Scientist: A lysine at the start of a target helix, with two arginines close by, marks this site on a PadR N-terminal domain-containing transcription regulator from Haloarcula. The binder is an 85-residue minibinder.

The target is: MRTDKIMTPESGIWIDRMYDVNSFKRDMMVVIAGMDSPMGTELTAELQEYYSEEITVGRVYPQLDDLVAKGLIKKKAKNGRENEYQLTKRGVRELQAHRDWEDKYLAPISELSP

The starting design is: QYYFYYGYYGGKMSAEGMLGLLAYARDNTLELKQTADPDELKEFLENTREHLREKYEKNAAVVNAEIRRRYEEVMALIEELLAAQ

Structure prediction before any mutation:
């Protein structure tokens, strides 16, 4: 069985939940939120600065398509060959909700930071 | 059920991937129709329309009668909801 099954096995209602987004896709959403409508190549370069392993466009573009299909980001043609990416309004809301959830559990250690 | 709805073969989808995408889009549209605020629904519908059109056109080689029927149904639903804005 799929590990991300929702209340009904056939629902397909997973587009509004960050728990169905792996850490790499979440990092992609975070970086997209912080950049001004990055192209896929710009996003790849930014992720490469953070990740020790090689980040290839072959890894990045299929996951961008998945985030588009999930309704968490949108793409807009930049030119004849490339797209720009932005969080949707829903993507912003879901990412903020995830951050709020993290903050709930991280609050006890925020005052212990050096 | 949907674990292979996105096949990525040099920018191409399998027939199974297309059916999964169309089912996913239909289910998400019906859910968001009931639950999303109007601006989120409109944005989702416009983005989904363009995404489905792109994949359908770029993957014509795998389109069969079932895929065509489901594509037309989902696109008609999307257009109906957009027109109701």
């Amino acid at each position: 069985m799929r590990t991300d099954k929702i209340m009904t096995p056939e629902s397909g209602i997973w587009i509004d939940r960050m728990y169905d987004v792996n850490s790499f896709k979440r990092d992609m959403m975070v970086v997209i939120a912080g950049m001004d409508s990055p192209m896929g190549t710009e996003l790849t370069a930014e992720l490469q600065e953070y990740y020790s392993e090689e980040i290839t466009v072959g890894r990045v573009y299929p996951q961008l398509d998945d985030l588009v299909a999930k309704g968490l980001i949108k793409k807009k043609a930049k030119n004849g060959r490339e797209n720009e990416y932005q969080l949707t309004k829903r993507g912003v809301r879901e990412l903020q909700a995830h951050r709020d959830w993290e903050d709930k559990y991280l609050a006890p250690i925020s005052e212990l930071s050096p | 059920q949907y674990y292979f709805y996105y096949g990525y073969y040099g920018g191409k989808m399998s027939a199974e991937g297309m059916l999964g995408l169309l089912a996913y889009a239909r289910d998400n549209t019906l859910e968001l129709k009931q639950t999303a605020d109007p601006d989120e629904l409109k944005e989702f519908l416009e983005n989904t329309r363009e995404h489905l059109r792109e994949k359908y056109e770029k993957n014509a080689a795998v389109v069969n009668a079932e895929i065509r029927r489901r594509y037309e149904e989902v696109m008609a639903l999307i257009e109906e909801l957009l027109a109701a804005q």

How do they meet?

Colleague: That lysine, K89, and its neighbours R90 and R93 face the beginning of the binder's second helix, which continues past target K74, K75 and D65. The binder's first helix rests against target A69 and K70. All structures and outcomes here are computed predictions, with no binding measured.

Scientist: Binder H51, in the second helix, lies against target V68 and A69. What does H51->R do?

Colleague: The variant ranks far worse than the start and has no reliable placement on the target. Arginine may be too long for this spot, and its charge may clash with nearby target lysines.

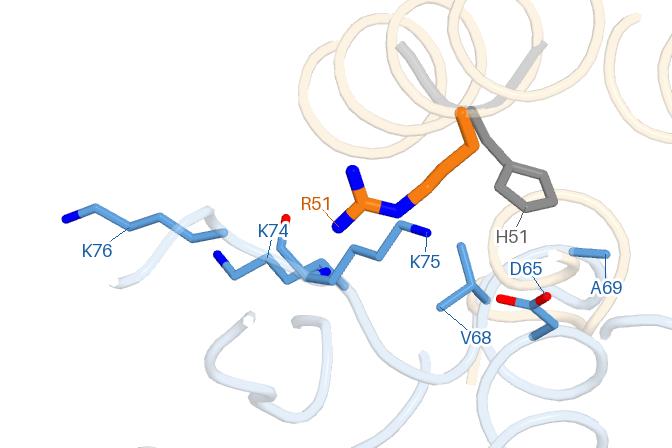
H51->R overlaid on the earlier pose, with the old side chain gray, the new one orange, and target residues including V68, A69 and K75 blue. Dashes in these pictures mark polar contacts in a single prediction; only those that persist from model to model count as bonds in the text.

Scientist: Binder Q34 in the first helix and L41 in the second have no lasting target contacts. What about Q34->R with L41->F?

Colleague: The pair outperforms the start in silico and becomes the best design so far. Neither new residue steadily touches the target, but the binder shifts: its H51 gains target D65, while its L32 leaves target R90. The effect may be indirect, and neither mutation can be credited alone.

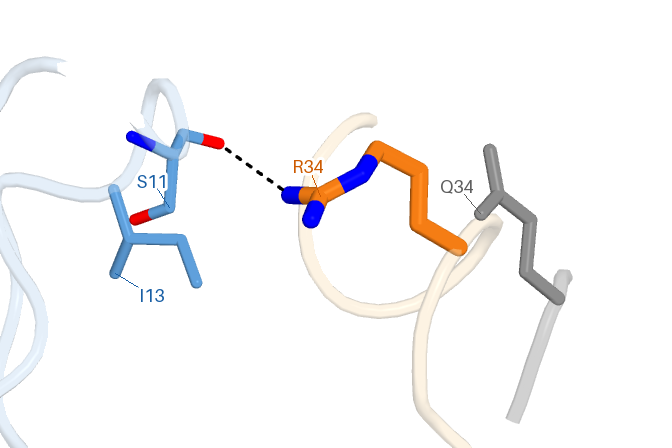
Q34->R, shown with target S11 and I13.

Scientist: In the second helix, binder D39 forms a salt bridge with target K89. How does D39->S fare?

Colleague: It ranks about level with the best design so far, so aspartate stays. Serine only grazes K89, while a shift brings binder E31 against target I15 and binder L32 against target R90. Either the bridge matters little or these contacts offset its loss.

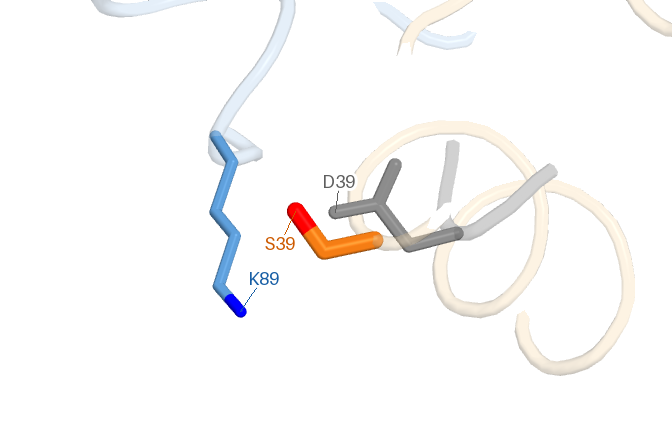
D39->S beside target K89.

Scientist: Binder E43, a turn further along, pairs its charge with target K74, touches T88 and hydrogen-bonds to the K89 backbone. What happens with E43->W?

Colleague: Predicted affinity is far lower, and no convincing complex emerges. Tryptophan is bulky and uncharged, so it probably cannot replace the carboxylate's polar interactions.

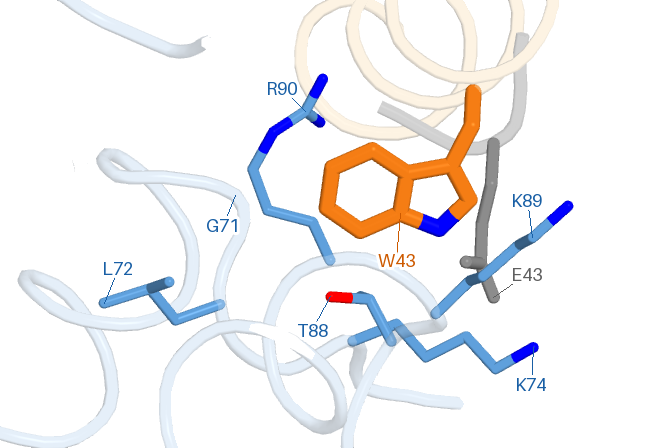
E43->W among target K74, T88, K89 and R90.

Scientist: On the first helix, binder N28 hydrogen-bonds to the backbone of target A69. And N28->E?

Colleague: That variant is expected to be a much weaker binder, with its position left uncertain. Asparagine can donate a hydrogen bond to a backbone carbonyl, whereas glutamate cannot, and its charge may be unwelcome there.

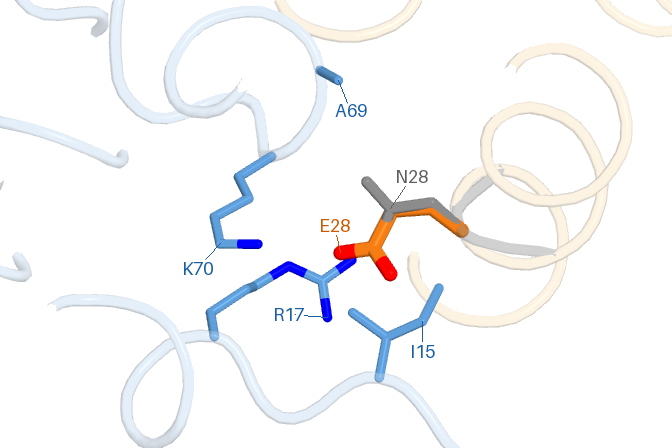
N28->E overlaid on the earlier pose, near target A69 and K70.

Scientist: Binder Y24 in the first helix rests on target A69 and K70, and binder N47 in the second on target K74. What comes of Y24->W plus N47->H?

Colleague: Together they underperform badly in silico, leaving no dependable pose. Both side chains grow, so crowding is plausible, but either mutation could be responsible.

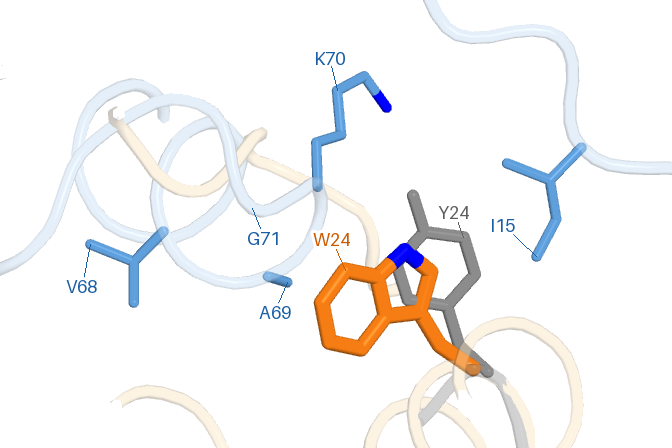
Y24->W overlaid on the earlier pose, with target A69, K70 and G71.

Scientist: Back at binder N28 and its hydrogen bond to the target A69 backbone, how does N28->L compare?

Colleague: Predicted affinity is higher, and leucine joins R34 and F41 in the best design so far. It lies against target K70, whose hydrocarbon stem likely suits a nonpolar partner. As the pose adjusts, binder Y8, L32 and H51 gain contact with target G58, R90 and A69 respectively, although H51 loses a hydrogen bond to target K75. The hydrogen bond at position 28 thus looks dispensable, and glutamate's problem is more likely its charge.

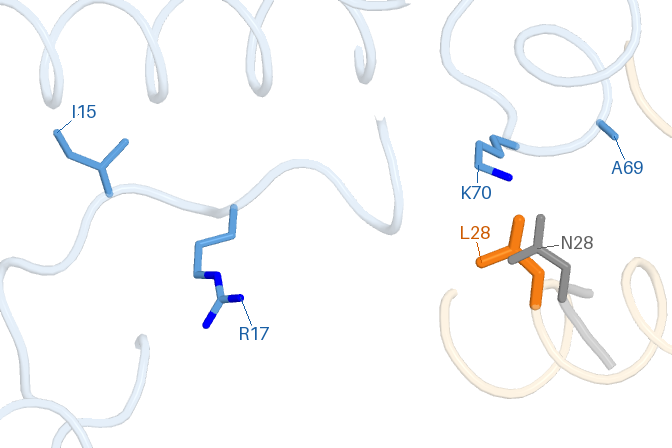
N28->L with target I15, R17, A69 and K70.

Scientist: Binder H51 now touches target D65, V68 and A69. What does H51->Y give?

Colleague: A variant far inferior by the score, with no trustworthy docking. Tyrosine keeps an aromatic ring, but may reach too far for the space histidine occupies.

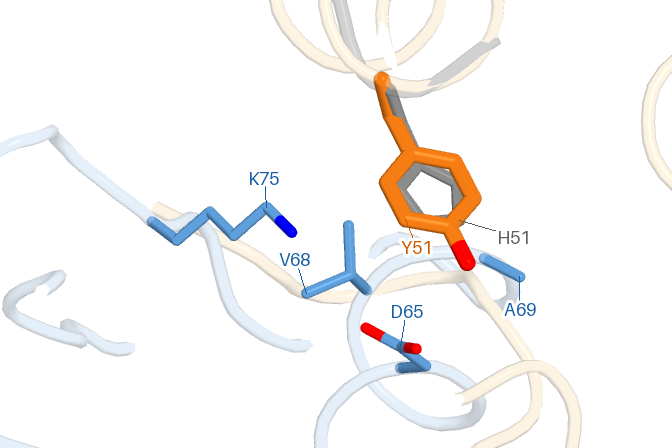
H51->Y overlaid on the earlier pose, near target D65, V68 and A69.

Scientist: Suppose H51->F replaces that same histidine, alongside A25->K at a first-helix position with no regular target contact?

Colleague: This ranks worse than the best design so far, and neither mutation is kept. Binder K25 touches target A69 and hydrogen-bonds to its backbone, while binder F51 retains V68 and A69 but loses D65. The shifted binder also lifts Y8 off target G58 and Y24 off A69. Those losses may outweigh the gain, though this variant cannot separate the two mutations.

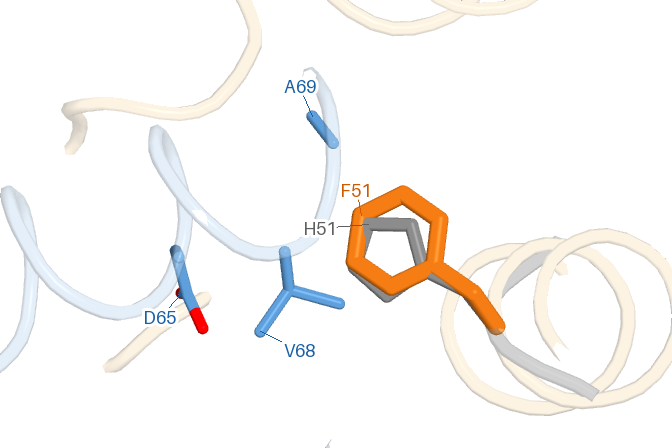
H51->F with target D65, V68 and A69, the old binder overlaid on the new pose.

Scientist: What about E43->G, at the binder glutamate that meets target K74, T88 and K89?

Colleague: A much weaker binder is expected, and its placement is unresolved. Glycine has no side chain to make those contacts, and it may also loosen the helix.

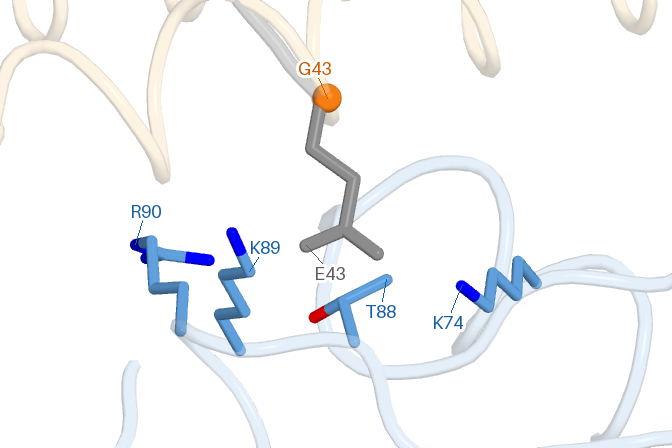
E43->G overlaid on the earlier pose, beside target K74, T88 and K89.

Scientist: Binder E40, early in the second helix, leans on target K89 and R90 and forms a salt bridge with R93. How does E40->I do?

Colleague: It ranks far worse, without a credible bound arrangement. Isoleucine offers nonpolar surface where this positive patch probably needs a countercharge.

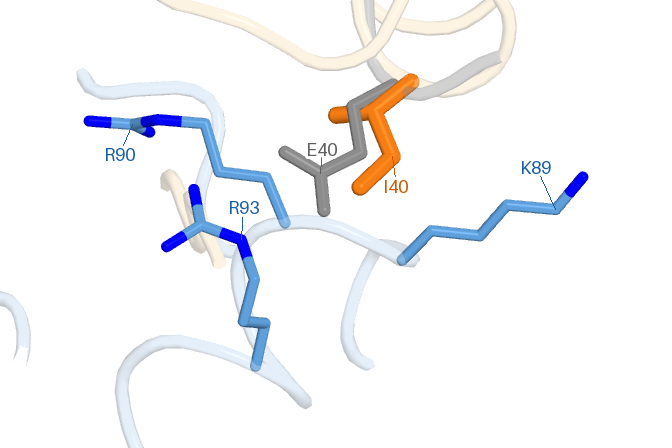
E40->I overlaid on the earlier pose, facing target K89, R90 and R93.

Scientist: And H51->F alone, replacing the binder histidine against target D65, V68 and A69?

Colleague: Predicted affinity is far lower, and the binder finds no clear seat. The decline is milder with A25->K present, suggesting that the lysine partly compensates. Since arginine, tyrosine and phenylalanine all fare poorly, histidine's combination of compactness and polarity seems to matter.

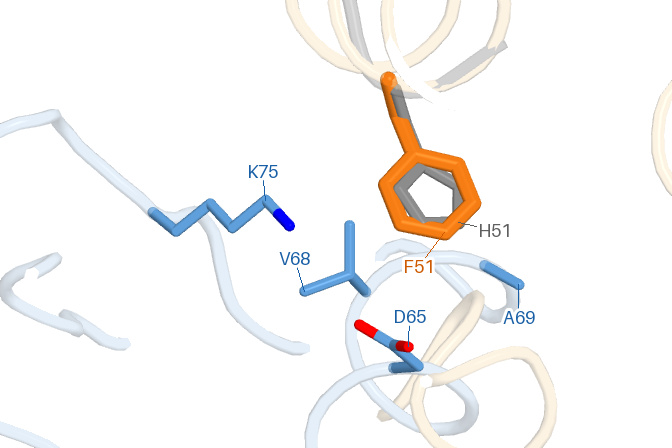
H51->F overlaid on the earlier pose, with target D65, V68, A69 and K75.

Scientist: Binder Y8, in a loop, touches target G58, while binder E43 engages target K74, T88 and K89. What follows from Y8->N with E43->N?

Colleague: The variant underperforms by a wide margin in silico, and its contacts cannot be read reliably. Asparagine is shorter than glutamate and neutral, so a lost K74 bridge is a plausible cause, but the loop mutation may contribute.

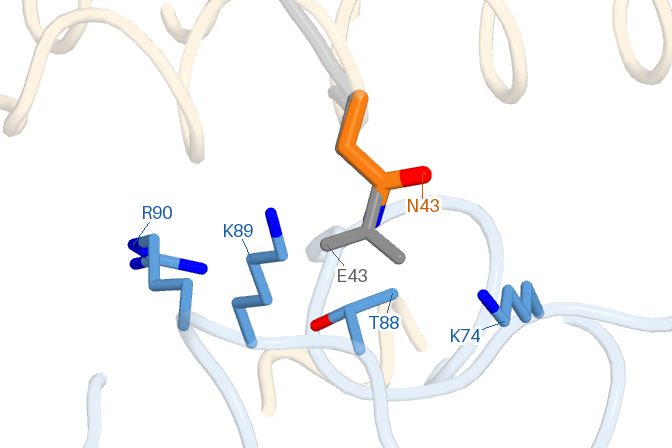
E43->N overlaid on the earlier pose, near target K74, T88 and K89.

Scientist: What does E40->D do to the binder's contact with target K89, R90 and R93?

Colleague: By the score it is far inferior. Aspartate still touches R90 and pairs with R93, but it loses K89, and the pose moves, separating binder Y8 from target G58. Charge alone appears insufficient, and glutamate's extra carbon may set the spacing.

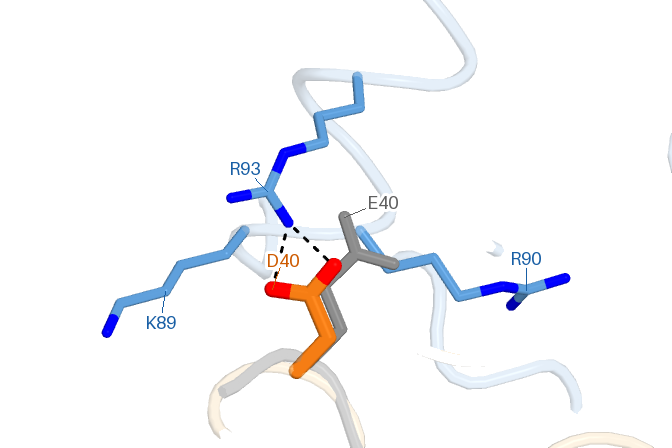
E40->D facing target K89, R90 and R93.

Scientist: Binder D37 sits in the loop before the second helix, with no persistent target contact. What about D37->P?

Colleague: It is expected to be a stronger binder and becomes the best design so far. Proline just brushes target R93, and a shift takes binder Y8 off target G58, so contacts do not explain the gain. Proline may stiffen the loop leading into the helix.

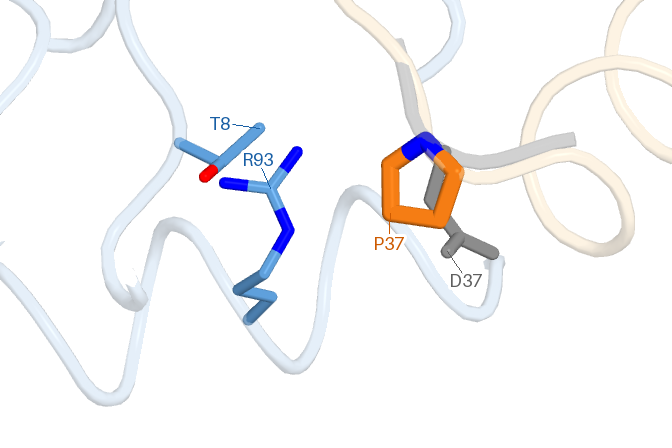
D37->P with target T8 and R93.

Scientist: In this design, binder E40 lies against target K89, R90 and R93, keeping its R93 salt bridge. How does E40->Q compare?

Colleague: Predicted affinity is much lower, with no well-defined pose. Glutamine has glutamate's length without its charge. Taken with aspartate and isoleucine, this suggests that the position needs both reach and negative charge.

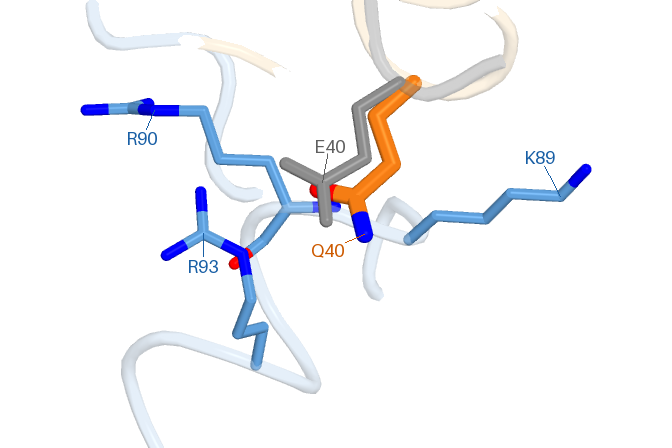
E40->Q overlaid on the earlier pose, beside target K89, R90 and R93.

Scientist: Binder E43 bridges to target K74, touches T88 and K89, and hydrogen-bonds to the K89 backbone. What happens with E43->I?

Colleague: It ranks far worse, and the binder cannot be placed with confidence. Like tryptophan, glycine and asparagine, isoleucine lacks the carboxylate that probably ties K74 and the K89 backbone to the binder.

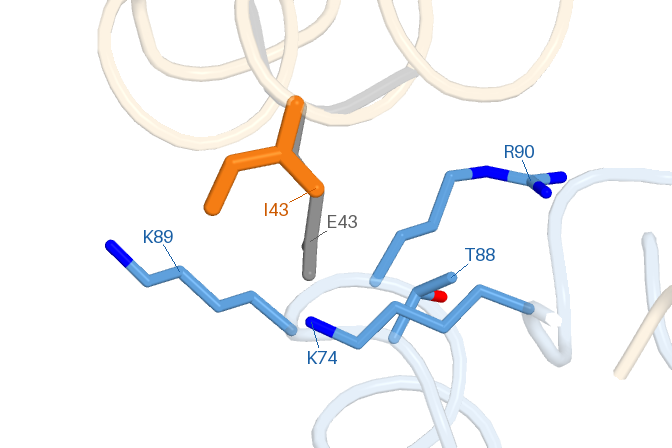
E43->I overlaid on the earlier pose, among target K74, T88, K89 and R90.

Scientist: Which design is best overall?

Colleague: The one carrying Q34->R, L41->F, N28->L and D37->P, which ranks far better than the start and has a confidently predicted interface.

Its sequence is: QYYFYYGYYGGKMSAEGMLGLLAYARDLTLELKRTAPPDEFKEFLENTREHLREKYEKNAAVVNAEIRRRYEEVMALIEELLAAQ

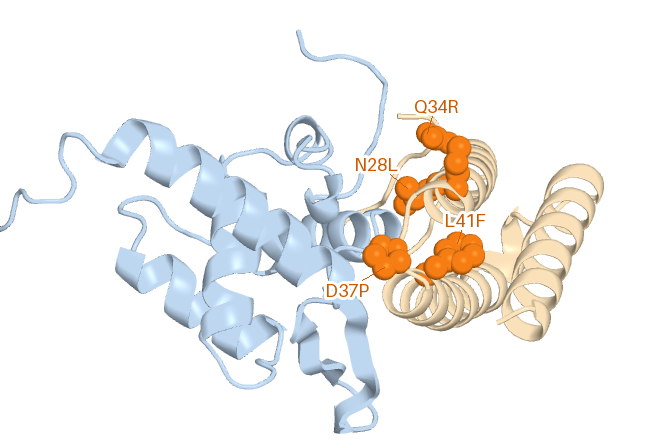
The whole final complex, with the target pale blue, the binder pale orange and side chains that differ from the start as orange spheres.

Scientist: So what does this target want from a binder?

Colleague: The predictions favor a helix presenting glutamate at 40 to target K89, R90 and R93, glutamate at 43 to target K74 and the K89 backbone, and histidine at 51 to target V68 and A69. On the neighbouring helix they favor nonpolar leucine at 28 against target K70, with binder Y24 alongside. Binder F44, N47, E54 and K55 meet target G71, K74, K75 and D65 respectively, though none is varied alone, while D39 tolerates serine. Outside the main contacts, proline at 37 and the R34 and F41 pair are favored, perhaps for shaping the binder.

The changes to avoid, by these predictions, are shortening or neutralizing E40, removing the carboxylate at 43, putting larger side chains at 51, placing glutamate at 28, and combining tryptophan at 24 with histidine at 47.